Sequence changes in a nanobody against an SCP2 domain-containing protein: a stepwise account of the modelled interface

The surface covered by the binder is an apolar patch with positive charge along one side. Met77, Gln78, Leu80 and Leu81 of the target lie on one helical stretch, and Ile91, Gly92, Ser95, Arg96, Lys99 and Leu100 on another. Lys72, Asn75 and Gly89 sit in loops, and Val87 and Lys88 in a strand. The target is an SCP2 domain-containing protein from Gammaproteobacteria, and the sequence shown may be one domain of it; SCP2 domains are best known for binding lipids. The binder is a nanobody, a single antibody domain that reaches its target mainly through three loops, CDR1 to CDR3. Every structure and every binding effect described here is computed, and none has been measured.

Target sequence: MDDDQLIAKLRARFDAEAAENVSAIYQFDLDDVEDYHMTIDHGSLDIQPGRHPDPSVTISSDTTTLMALVKKELNAMQALLTGKVKVKGDIGLASRLPKLFSRSSP

Starting binder sequence: QVQLVESGGGLVQAGGSLRLSCVVSGSDLDNFDIGWYRQAPGKQRELVAAILKKGSPEYVDSVKGRFTISKDNAKKTVYLQMNSLKPEDTADYFCNLDDEESPDLNVWGQGTQVTVSS

Predicted starting complex, target first:
Amino acid sequence: MDDDQLIAKLRARFDAEAAENVSAIYQFDLDDVEDYHMTIDHGSLDIQPGRHPDPSVTISSDTTTLMALVKKELNAMQALLTGKVKVKGDIGLASRLPKLFSRSSP
Amino acid sequence: QVQLVESGGGLVQAGGSLRLSCVVSGSDLDNFDIGWYRQAPGKQRELVAAILKKGSPEYVDSVKGRFTISKDNAKKTVYLQMNSLKPEDTADYFCNLDDEESPDLNVWGQGTQVTVSS
């Protein structure tokens, strides 16, 4: 999918209540579109193109895999075991990603 | 609160075996995806073996056939049997429990050190 579709889907699924106790910067290194970084700060969400100089965690995948993880169509541990996703930094923050984007889209 | 304590690490010669244990308190194992991760000096922490609550054990290619993850629900203990150990297996090993249905239930232990000498 293209990056406009990716960002729109992430914003639609973001659960601000689930994110109330989160303060983190997620770097997404994507194979098929440009990279993005995402700042979550106590229930707020900011998504910007490019690379953050000091992310809390870096998640490397393609857009299809990232959305499958967010939608819980692909288990995170299984994705790590099969090499579909790579994680640098705080892997505990990476495992929280599907929980933060748990709203159902119409 | 859920707590994890790993044990069983140590120094072993290449080709040897170790069994790691992860004792869980404060919860049953049934509700979690369970993983063993490792972190070598200067490297990122990586998942090596997992038992998903809805699945059978799975492994990364580099440990398949050598490592076996298992659990004992009655003892609330997770195991990693490591056979045919190589110097590349030298790392801190961490047990992880994750409940994807609860945003606050991702629990780590303190780790146990495995050193494999050549």
């Amino acid at each position: 999918m293209d990056d406009d579709q990716l960002i729109a889907k992430l914003r639609a699924r973001f659960d601000a209540e689930a994110a109330e106790n989160v303060s983190a910067i997620y770097q997404f290194d994507l194979d098929d579109v440009e990279d993005y970084h995402m700042t979550i700060d106590h229930g707020s969400l900011d998504i910007q193109p490019g690379r953050h100089p000091d992310p809390s965690v870096t998640i490397s995948s393609d857009t299809t895999t990232l959305m499958a993880l967010v939608k819980k169509e692909l288990n995170a541990m299984q994705a790590l075991l099969t090499g579909k996703v790579k994680v640098k930094g705080d892997i505990g923050l990476a495992s929280r990603l599907p929980k933060l984007f748990s709203r159902s889209s119409p | 609160q859920v707590q994890l304590v790993e044990s069983g690490g140590g120094l072993v010669q290449a080709g040897g075996s170790l069994r790691l244990s992860c004792v869980v308190s404060g919860s049953d194992l049934d509700n979690f995806d369970i993983g063993w991760y490792r972190q070598a000096p200067g490297k990122q922490r990586e998942l090596v073996a997992a038992i998903l609550k809805k699945g059978s054990p799975e492994y990364v290619d580099s440990v398949k056939g050598r490592f076996t993850i298992s659990k004992d629900n009655a003892k609330k203990t997770v195991y990693l049997q490591m056979n045919s150990l190589k110097p590349e297996d030298t790392a801190d090993y961490f047990c992880n429990l994750d409940d994807e249905e609860s945003p606050d239930l991702n629990v780590w232990g303190q780790g146990t050190q495995v050193t494999v000498s050549s």

Residues are numbered sequentially along each chain as shown, not by an antibody scheme. In the starting model, the binder's CDR1 and CDR2 lie over Asn75, Met77 and Gln78 of the target, and its framework residues Tyr37, Arg45, Leu47 and Trp108 cover Ile91 and the leucines. Its CDR3, rich in acidic residues, runs past Lys72, Arg96 and Lys99. Each step below changes the working design, which is the best-ranked version so far.

The first step combines G35R in CDR1 with Y59F in CDR2. If both mutations are made, the binder is predicted to bind the target far worse, and the working design stays as it is. Gly35 lies close to the target's Met77 and Tyr59 close to Leu81, each with only slight contact. The model finds no reliable placement for the variant, so no new contacts can be described. A long, charged arginine in place of glycine probably fits poorly near Met77, though Y59F is not tested separately.

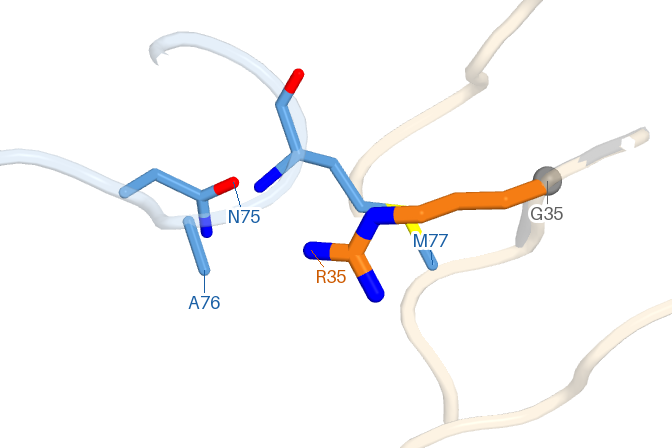
Close-up of G35R near target residues Asn75, Ala76 and Met77, with the variant laid onto the earlier design's pose; the old side chain is gray, the new one orange and the target's residues blue. These views use one predicted model apiece and draw its polar contacts as dashes; the text counts only contacts that most of the models share.

The second step pairs G35D in CDR1 with E58G in CDR2. The G35D, E58G form of the binder is predicted to grip the target far less tightly, and it is set aside. In the working design, Glu58 hydrogen-bonds to the target's Gln78 and packs against it. Glycine has no side chain with which to do either, which may explain part of the loss. The variant again has no dependable modelled pose, and the share due to G35D is unknown.

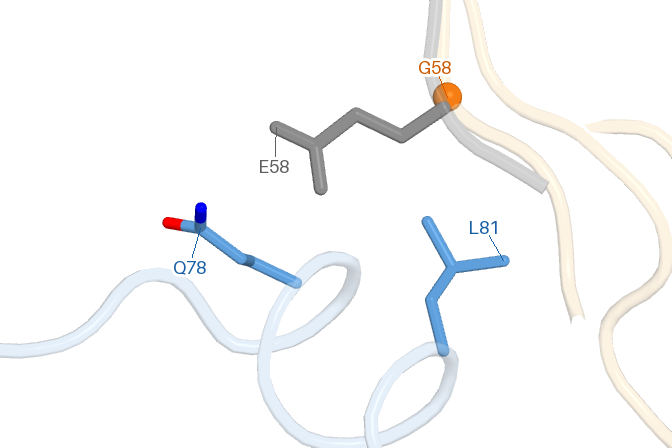
Close-up of E58G near target residues Gln78 and Leu81, with the variant laid onto the earlier design's pose.

The third step is E100Q, in CDR3. Tagged E100Q, the binder is now predicted to bind the target about as before, and the working design is kept. Glu100 makes a backbone hydrogen bond to the target's Lys72 and another hydrogen bond to Asn75. Gln100 keeps the bond to Asn75 and packs there, but the one to Lys72 goes, as do contacts from Asp98, Asp99 and Ser102 to Lys99. Glutamine is similar in size to glutamate and still polar, which fits the retained bond; the contacts do not explain why the other losses cost so little.

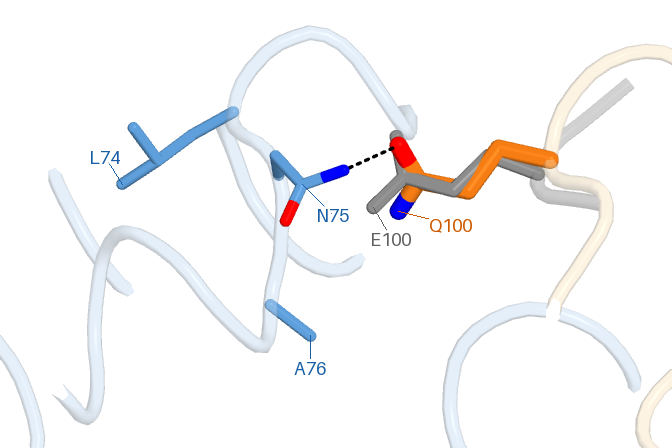
Close-up of E100Q near target residues Leu74, Asn75 and Ala76, with the old binder laid onto the new pose.

The fourth step is D33G, in CDR1. Honestly, the D33G mutant looks like a large step backward in the predictions, and it is not carried forward. Asp33 hydrogen-bonds to the target's Asn75 and packs on Met77. Glycine offers no side chain for either contact, and the model no longer places the binder with confidence. Because the mutation stands alone, the predicted loss belongs to this position.

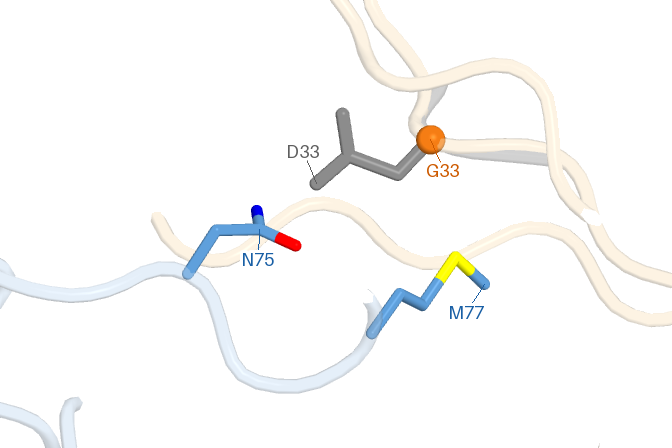
Close-up of D33G near target residues Asn75 and Met77.

The fifth step is N106F, near the end of CDR3. Computationally, the binder carrying N106F binds favorably compared with the running best, and it becomes the working design. Asn106 makes a hydrogen bond to the target's Ser95. Phe106 gives that up and instead packs across Ile91, Gly92 and Ser95, while Pro103 loses its packing on Lys99. A large aromatic side chain probably suits the apolar surface around Ile91 better than a small polar one.

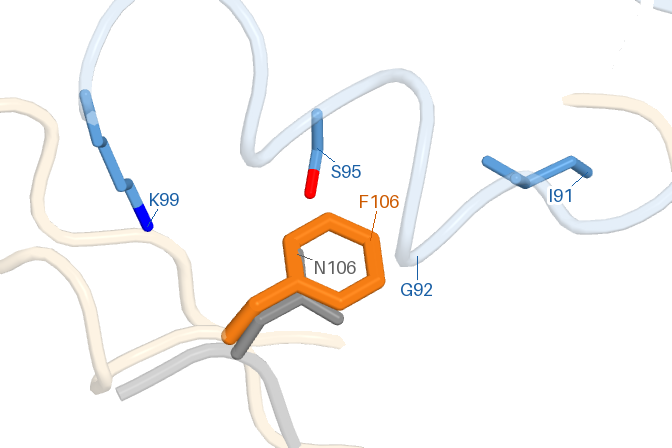
Close-up of N106F near target residues Ile91, Gly92, Ser95 and Lys99.

The sixth step joins E100R and L105M, both in CDR3. If these mutations are made, the binder is predicted to bind the target worse, and the working design, with Phe106, is retained. Glu100 touches Lys72 and Asn75 of the target; Arg100 reaches only the backbone of Lys72, through its side chain. Leu105 loses its backbone hydrogen bond to Lys99 on becoming methionine, and Asp98 loses its salt bridge to the same lysine. A positive charge brought close to Lys72 is probably unfavorable, but the two mutations are not separated.

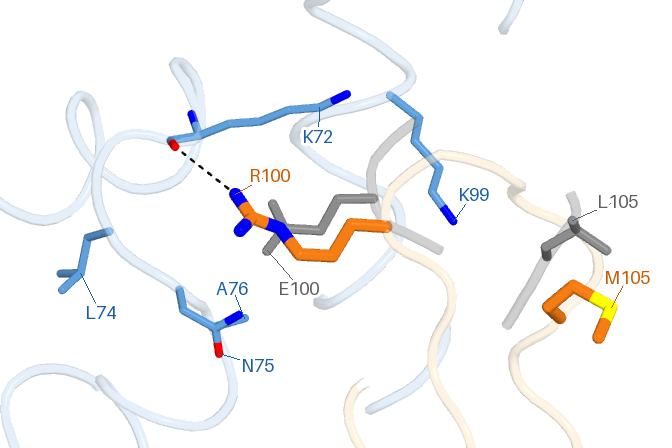
Close-up of E100R and L105M near target residues Lys72, Leu74, Asn75, Ala76 and Lys99.

The seventh step returns to E100Q, now with Phe106 in place. The E100Q form of the binder is predicted to grip the target about as tightly as the working design, which is left unchanged. This time Gln100 keeps the backbone hydrogen bond to the target's Lys72 and loses the one to Asn75, the reverse of the earlier model. The surviving bond comes from the backbone, so it need not depend on the side chain's charge.

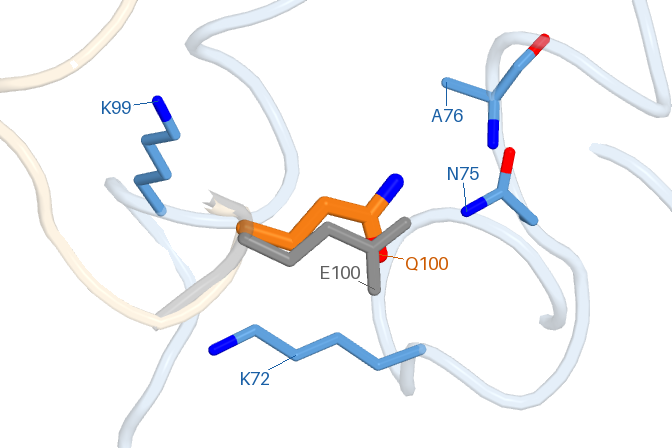
Close-up of E100Q near target residues Lys72, Asn75, Ala76 and Lys99.

The eighth step combines D99Y and L105E in CDR3. Tagged D99Y and L105E, the binder is now predicted to bind the target much as before, and neither mutation is adopted. Asp99 holds the target's Lys99 through its backbone, and Tyr99 does the same, which may be why the new side chain matters little. Glu105 gives up Leu105's backbone bond to Lys99 and only comes near Arg96. Glu100 also loses its hydrogen bond to Asn75.

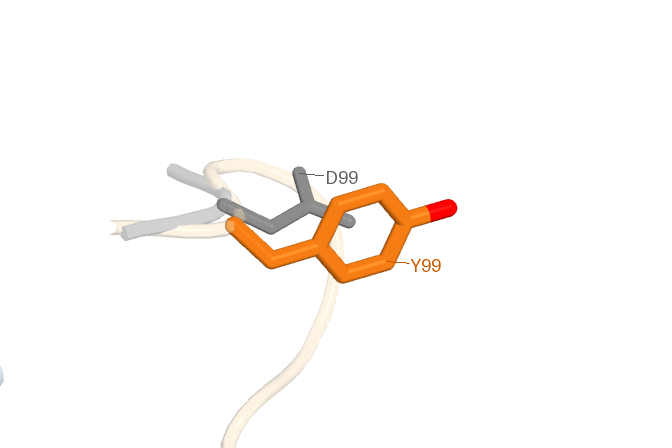
Close-up of D99Y, with no target residue close enough to be drawn.

The ninth step brings together L52T in CDR2 and L105Y in CDR3. Honestly, the L52T, L105Y mutant looks like a wash in the predictions, and the working design stands. Leu52 packs on Asn75, Met77 and Gln78 of the target; Thr52 keeps the first and last but leaves Met77. Tyr105 loses the backbone hydrogen bond to Lys99 and stays only loosely near it. Threonine is smaller than leucine, which probably accounts for its shorter reach.

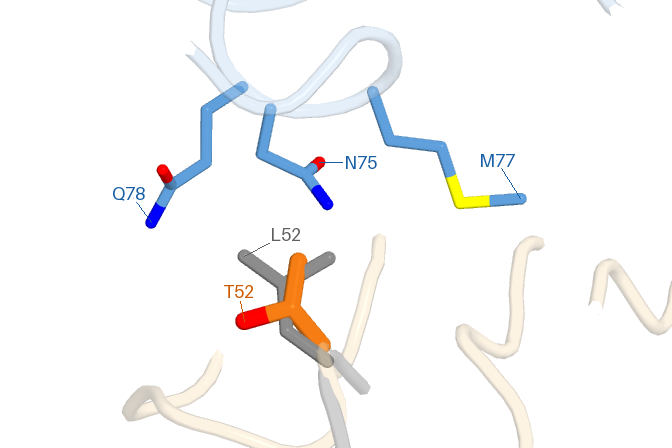
Close-up of L52T near target residues Asn75, Met77 and Gln78.

The tenth step pairs D33G in CDR1 with L52G in CDR2. Computationally, the binder carrying D33G and L52G binds far less favorably than the running best, and it is dropped. Asp33 and Leu52 together cover the target's Asn75, Met77 and Gln78, and neither glycine makes a lasting contact. Tyr37 moves onto Met77 and Asp98 bonds to Asn75, but Glu58 loses its bond to Gln78. Removing two side chains from one patch probably leaves it poorly filled; D33G alone is also predicted to be very costly, so the share due to L52G is unclear.

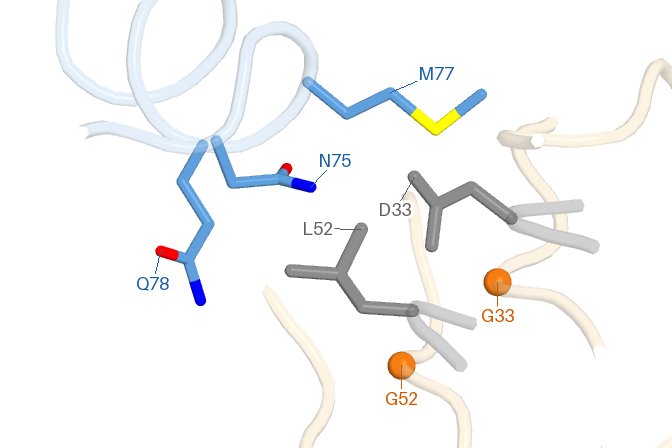
Close-up of D33G and L52G near target residues Asn75, Met77 and Gln78.

The eleventh step joins S102D and L105G in CDR3. If both mutations are made, the binder is predicted to bind the target better, and the pair enters the working design. Ser102 bonds to the target's Lys99 through its backbone, and so does Asp102. Gly105 gives up Leu105's backbone bond to Lys99, while Glu101 forms a salt bridge with Lys72 and Pro103 packs on Lys99. An added negative charge near these lysines may help, but the credit cannot be divided between the two mutations.

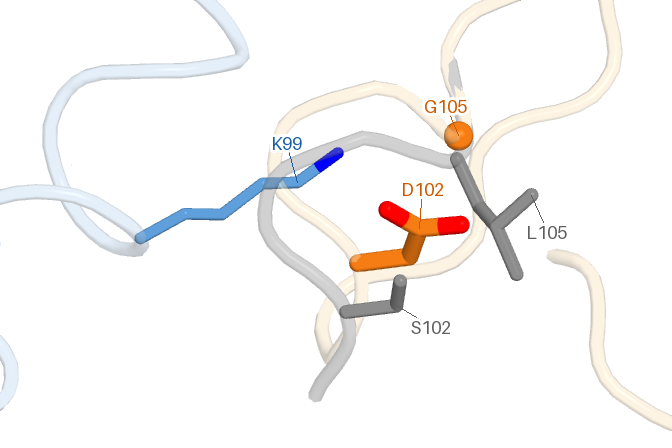
Close-up of S102D and L105G near target residue Lys99.

The twelfth step combines L52Y in CDR2 with D102W in CDR3. The L52Y, D102W form of the binder is predicted to grip the target less tightly, and the working design remains. Tyr52 bonds to the backbone of the target's Gln78 and packs there, but leaves Asn75 and Met77. Trp102 loses Asp102's backbone bond to Lys99 and finds no stable partner. Glu100 gains a salt bridge with Lys72, while Asp98 loses its own with Lys99. Replacing a negative charge near Lys99 with a bulky neutral group may be part of the cost.

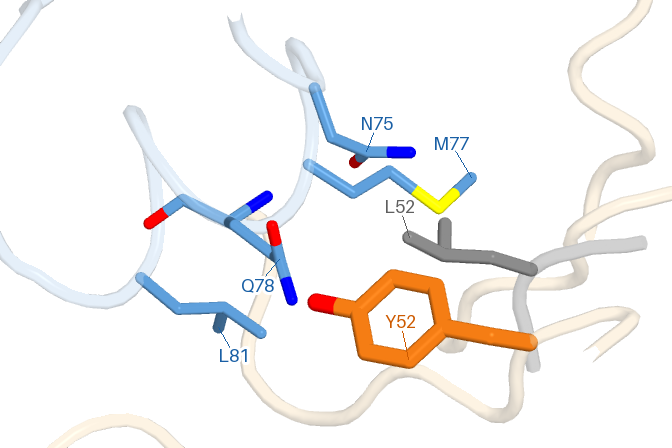
Close-up of L52Y near target residues Asn75, Met77, Gln78 and Leu81.

The thirteenth step pairs E100Y with F106N, which restores the original asparagine at position 106. Tagged E100Y and F106N, the binder is now predicted to bind the target less readily, and Glu100 and Phe106 are kept. Tyr100 bonds to the backbone of the target's Leu69 and packs on Lys72 and Pro98. Asn106 recovers the hydrogen bond to Ser95 but loses the packing on Ile91 and Gly92. That lost aromatic packing probably matters, since N106F alone is predicted to help; the effect of E100Y is not isolated.

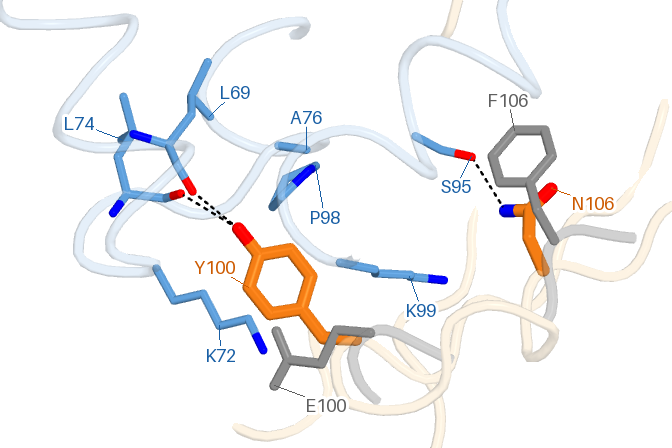
Close-up of E100Y and F106N near target residues Leu69, Lys72, Leu74, Ala76, Ser95, Pro98 and Lys99.

The fourteenth step joins I34M in CDR1 and E58W in CDR2. Honestly, the I34M, E58W mutant looks like a large step backward in the predictions, and it goes no further. Residue 34 only skims the target's Met77 in either form. Trp58 trades Glu58's hydrogen bond and packing at Gln78 for packing on Leu81, and Leu47 loses Met77. A bulky tryptophan probably cannot replace the polar contact with Gln78, even though several neighbors gain apolar contacts.

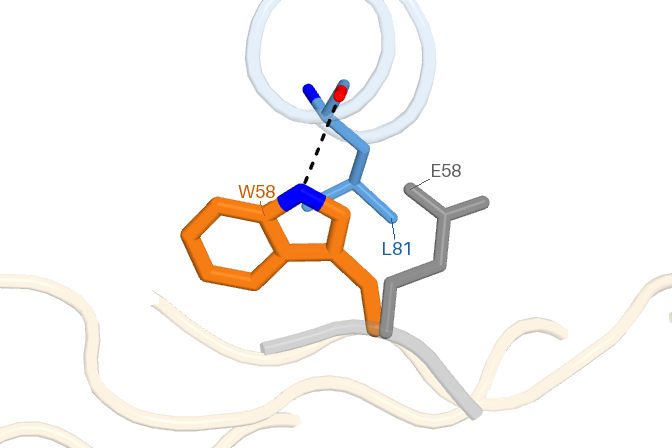
Close-up of E58W near target residue Leu81, with the old binder laid onto the new pose.

The fifteenth step combines D99W and D104L in CDR3. Computationally, the binder carrying D99W and D104L binds unfavorably compared with the running best, and both aspartates are kept. Asp99 bonds to the target's Lys99 through its backbone, and Asp104 forms a salt bridge with Arg96. Neither replacement makes a lasting contact, and the salt bridges from Asp98 to Lys99 and from Glu101 to Lys72 also go. Taking negative charge away from a positively charged surface is a likely cause, shared between the two in unknown parts.

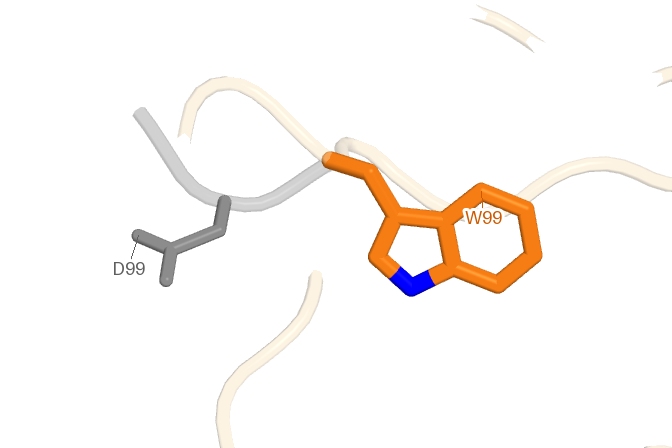
Close-up of D99W, with no target residue close enough to be drawn.

The sixteenth step pairs I34T in CDR1 with P103D in CDR3. If these mutations are made, the binder is predicted to bind the target worse, and the working design is unchanged. Residue 34 again only grazes Met77. Pro103 makes a backbone hydrogen bond to the target's Arg96 and packs on Lys99; Asp103 forms a salt bridge with Lys99 instead. Asp98 loses its salt bridge to that same lysine, so the new charge pair probably replaces an old one rather than adding to it.

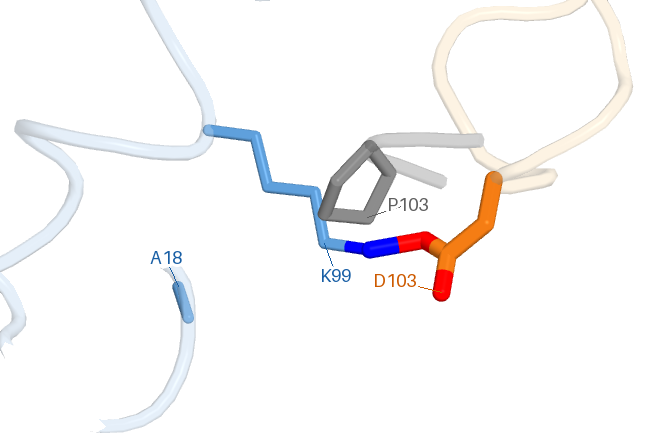
Close-up of P103D near target residues Ala18 and Lys99.

The seventeenth step joins F32Y in CDR1 and P103V in CDR3. The F32Y, P103V form of the binder is predicted to grip the target more tightly, and it becomes the working design. Residue 32 has no stable contact with the target before or after. Val103 keeps the backbone hydrogen bond to Arg96 and packs on Arg96, Lys99 and Leu100, where Pro103 packs on Lys99 alone. The wider apolar contact probably favors valine, though F32Y is not tested separately.

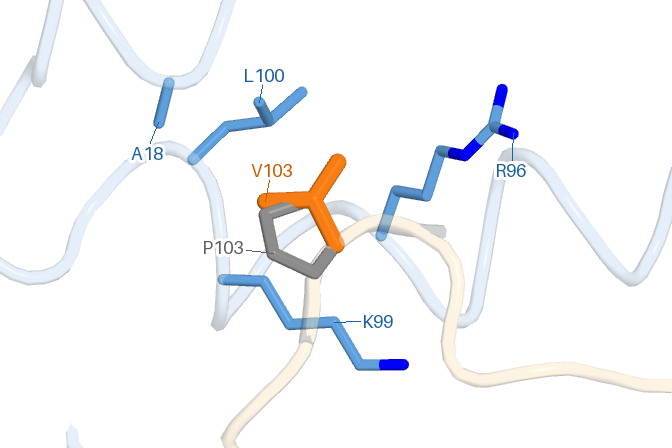
Close-up of P103V near target residues Ala18, Arg96, Lys99 and Leu100.

The eighteenth step combines D33S in CDR1 with V103I in CDR3. Tagged D33S and V103I, the binder is now predicted to bind the target about as before, and the working design is kept. Ser33 retains the hydrogen bond to the target's Asn75 but not the packing on Met77, and Ile103 repeats all of Val103's contacts. Both new side chains resemble the old ones in polarity, which may explain the small effect. Leu52 also pulls away from Asn75 and Met77, a loss the unchanged ranking does not explain.

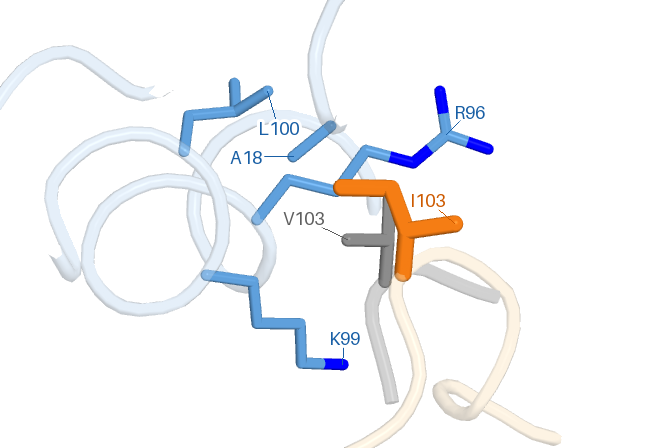
Close-up of V103I near target residues Ala18, Arg96, Lys99 and Leu100.

The working design after this step is the best overall, and it is predicted to bind far better than the starting binder. It carries F32Y, S102D, P103V, L105G and N106F.

Final binder sequence: QVQLVESGGGLVQAGGSLRLSCVVSGSDLDNYDIGWYRQAPGKQRELVAAILKKGSPEYVDSVKGRFTISKDNAKKTVYLQMNSLKPEDTADYFCNLDDEEDVDGFVWGQGTQVTVSS

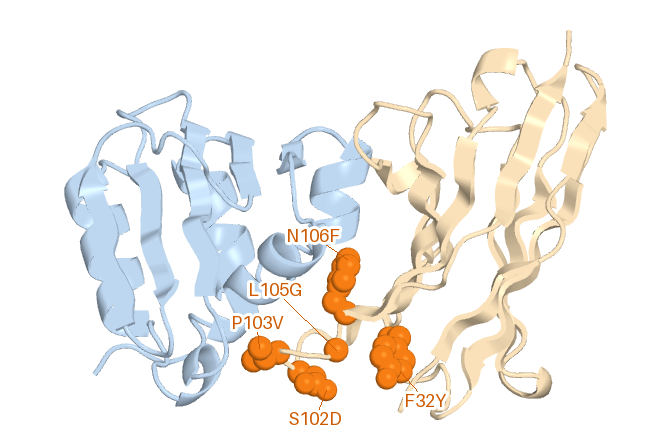
The whole final complex, with the target in pale blue, the binder in pale orange and the side chains that differ from the start as orange spheres.

Taken together, the predictions favor a binder that fills the target's apolar patch and sets negative charge beside its lysines and Arg96. At position 106, a large aromatic side chain is favored over asparagine for packing on Ile91 and Gly92, the clearest single gain. Position 103 seems to want a branched apolar residue, valine or isoleucine, over Arg96, Lys99 and Leu100; aspartate fares worse there, though always alongside another mutation. Position 33 needs a polar side chain that can hydrogen-bond to Asn75. Aspartate does this, serine appears to serve, and glycine is best avoided. At position 58, glutamate suits Gln78, and both variants that lose it are predicted to be far worse, each with a partner mutation. Position 52 favors a side chain that packs beside Asn75 and Gln78; leucine does so, threonine seems tolerated, and glycine and tyrosine appear only in weaker pairs. Small, uncharged Gly35 is best left alone, since both charged replacements come with large predicted losses. Within CDR3, Asp98, Glu101 and Asp104 supply salt bridges worth keeping, and aspartate at 102 belongs to a favorable pair. Position 100 accepts glutamine as readily as glutamate, while arginine, which would face Lys72, is better avoided. Position 105 tolerates several side chains, and its glycine arrives only together with S102D, so its own value remains open.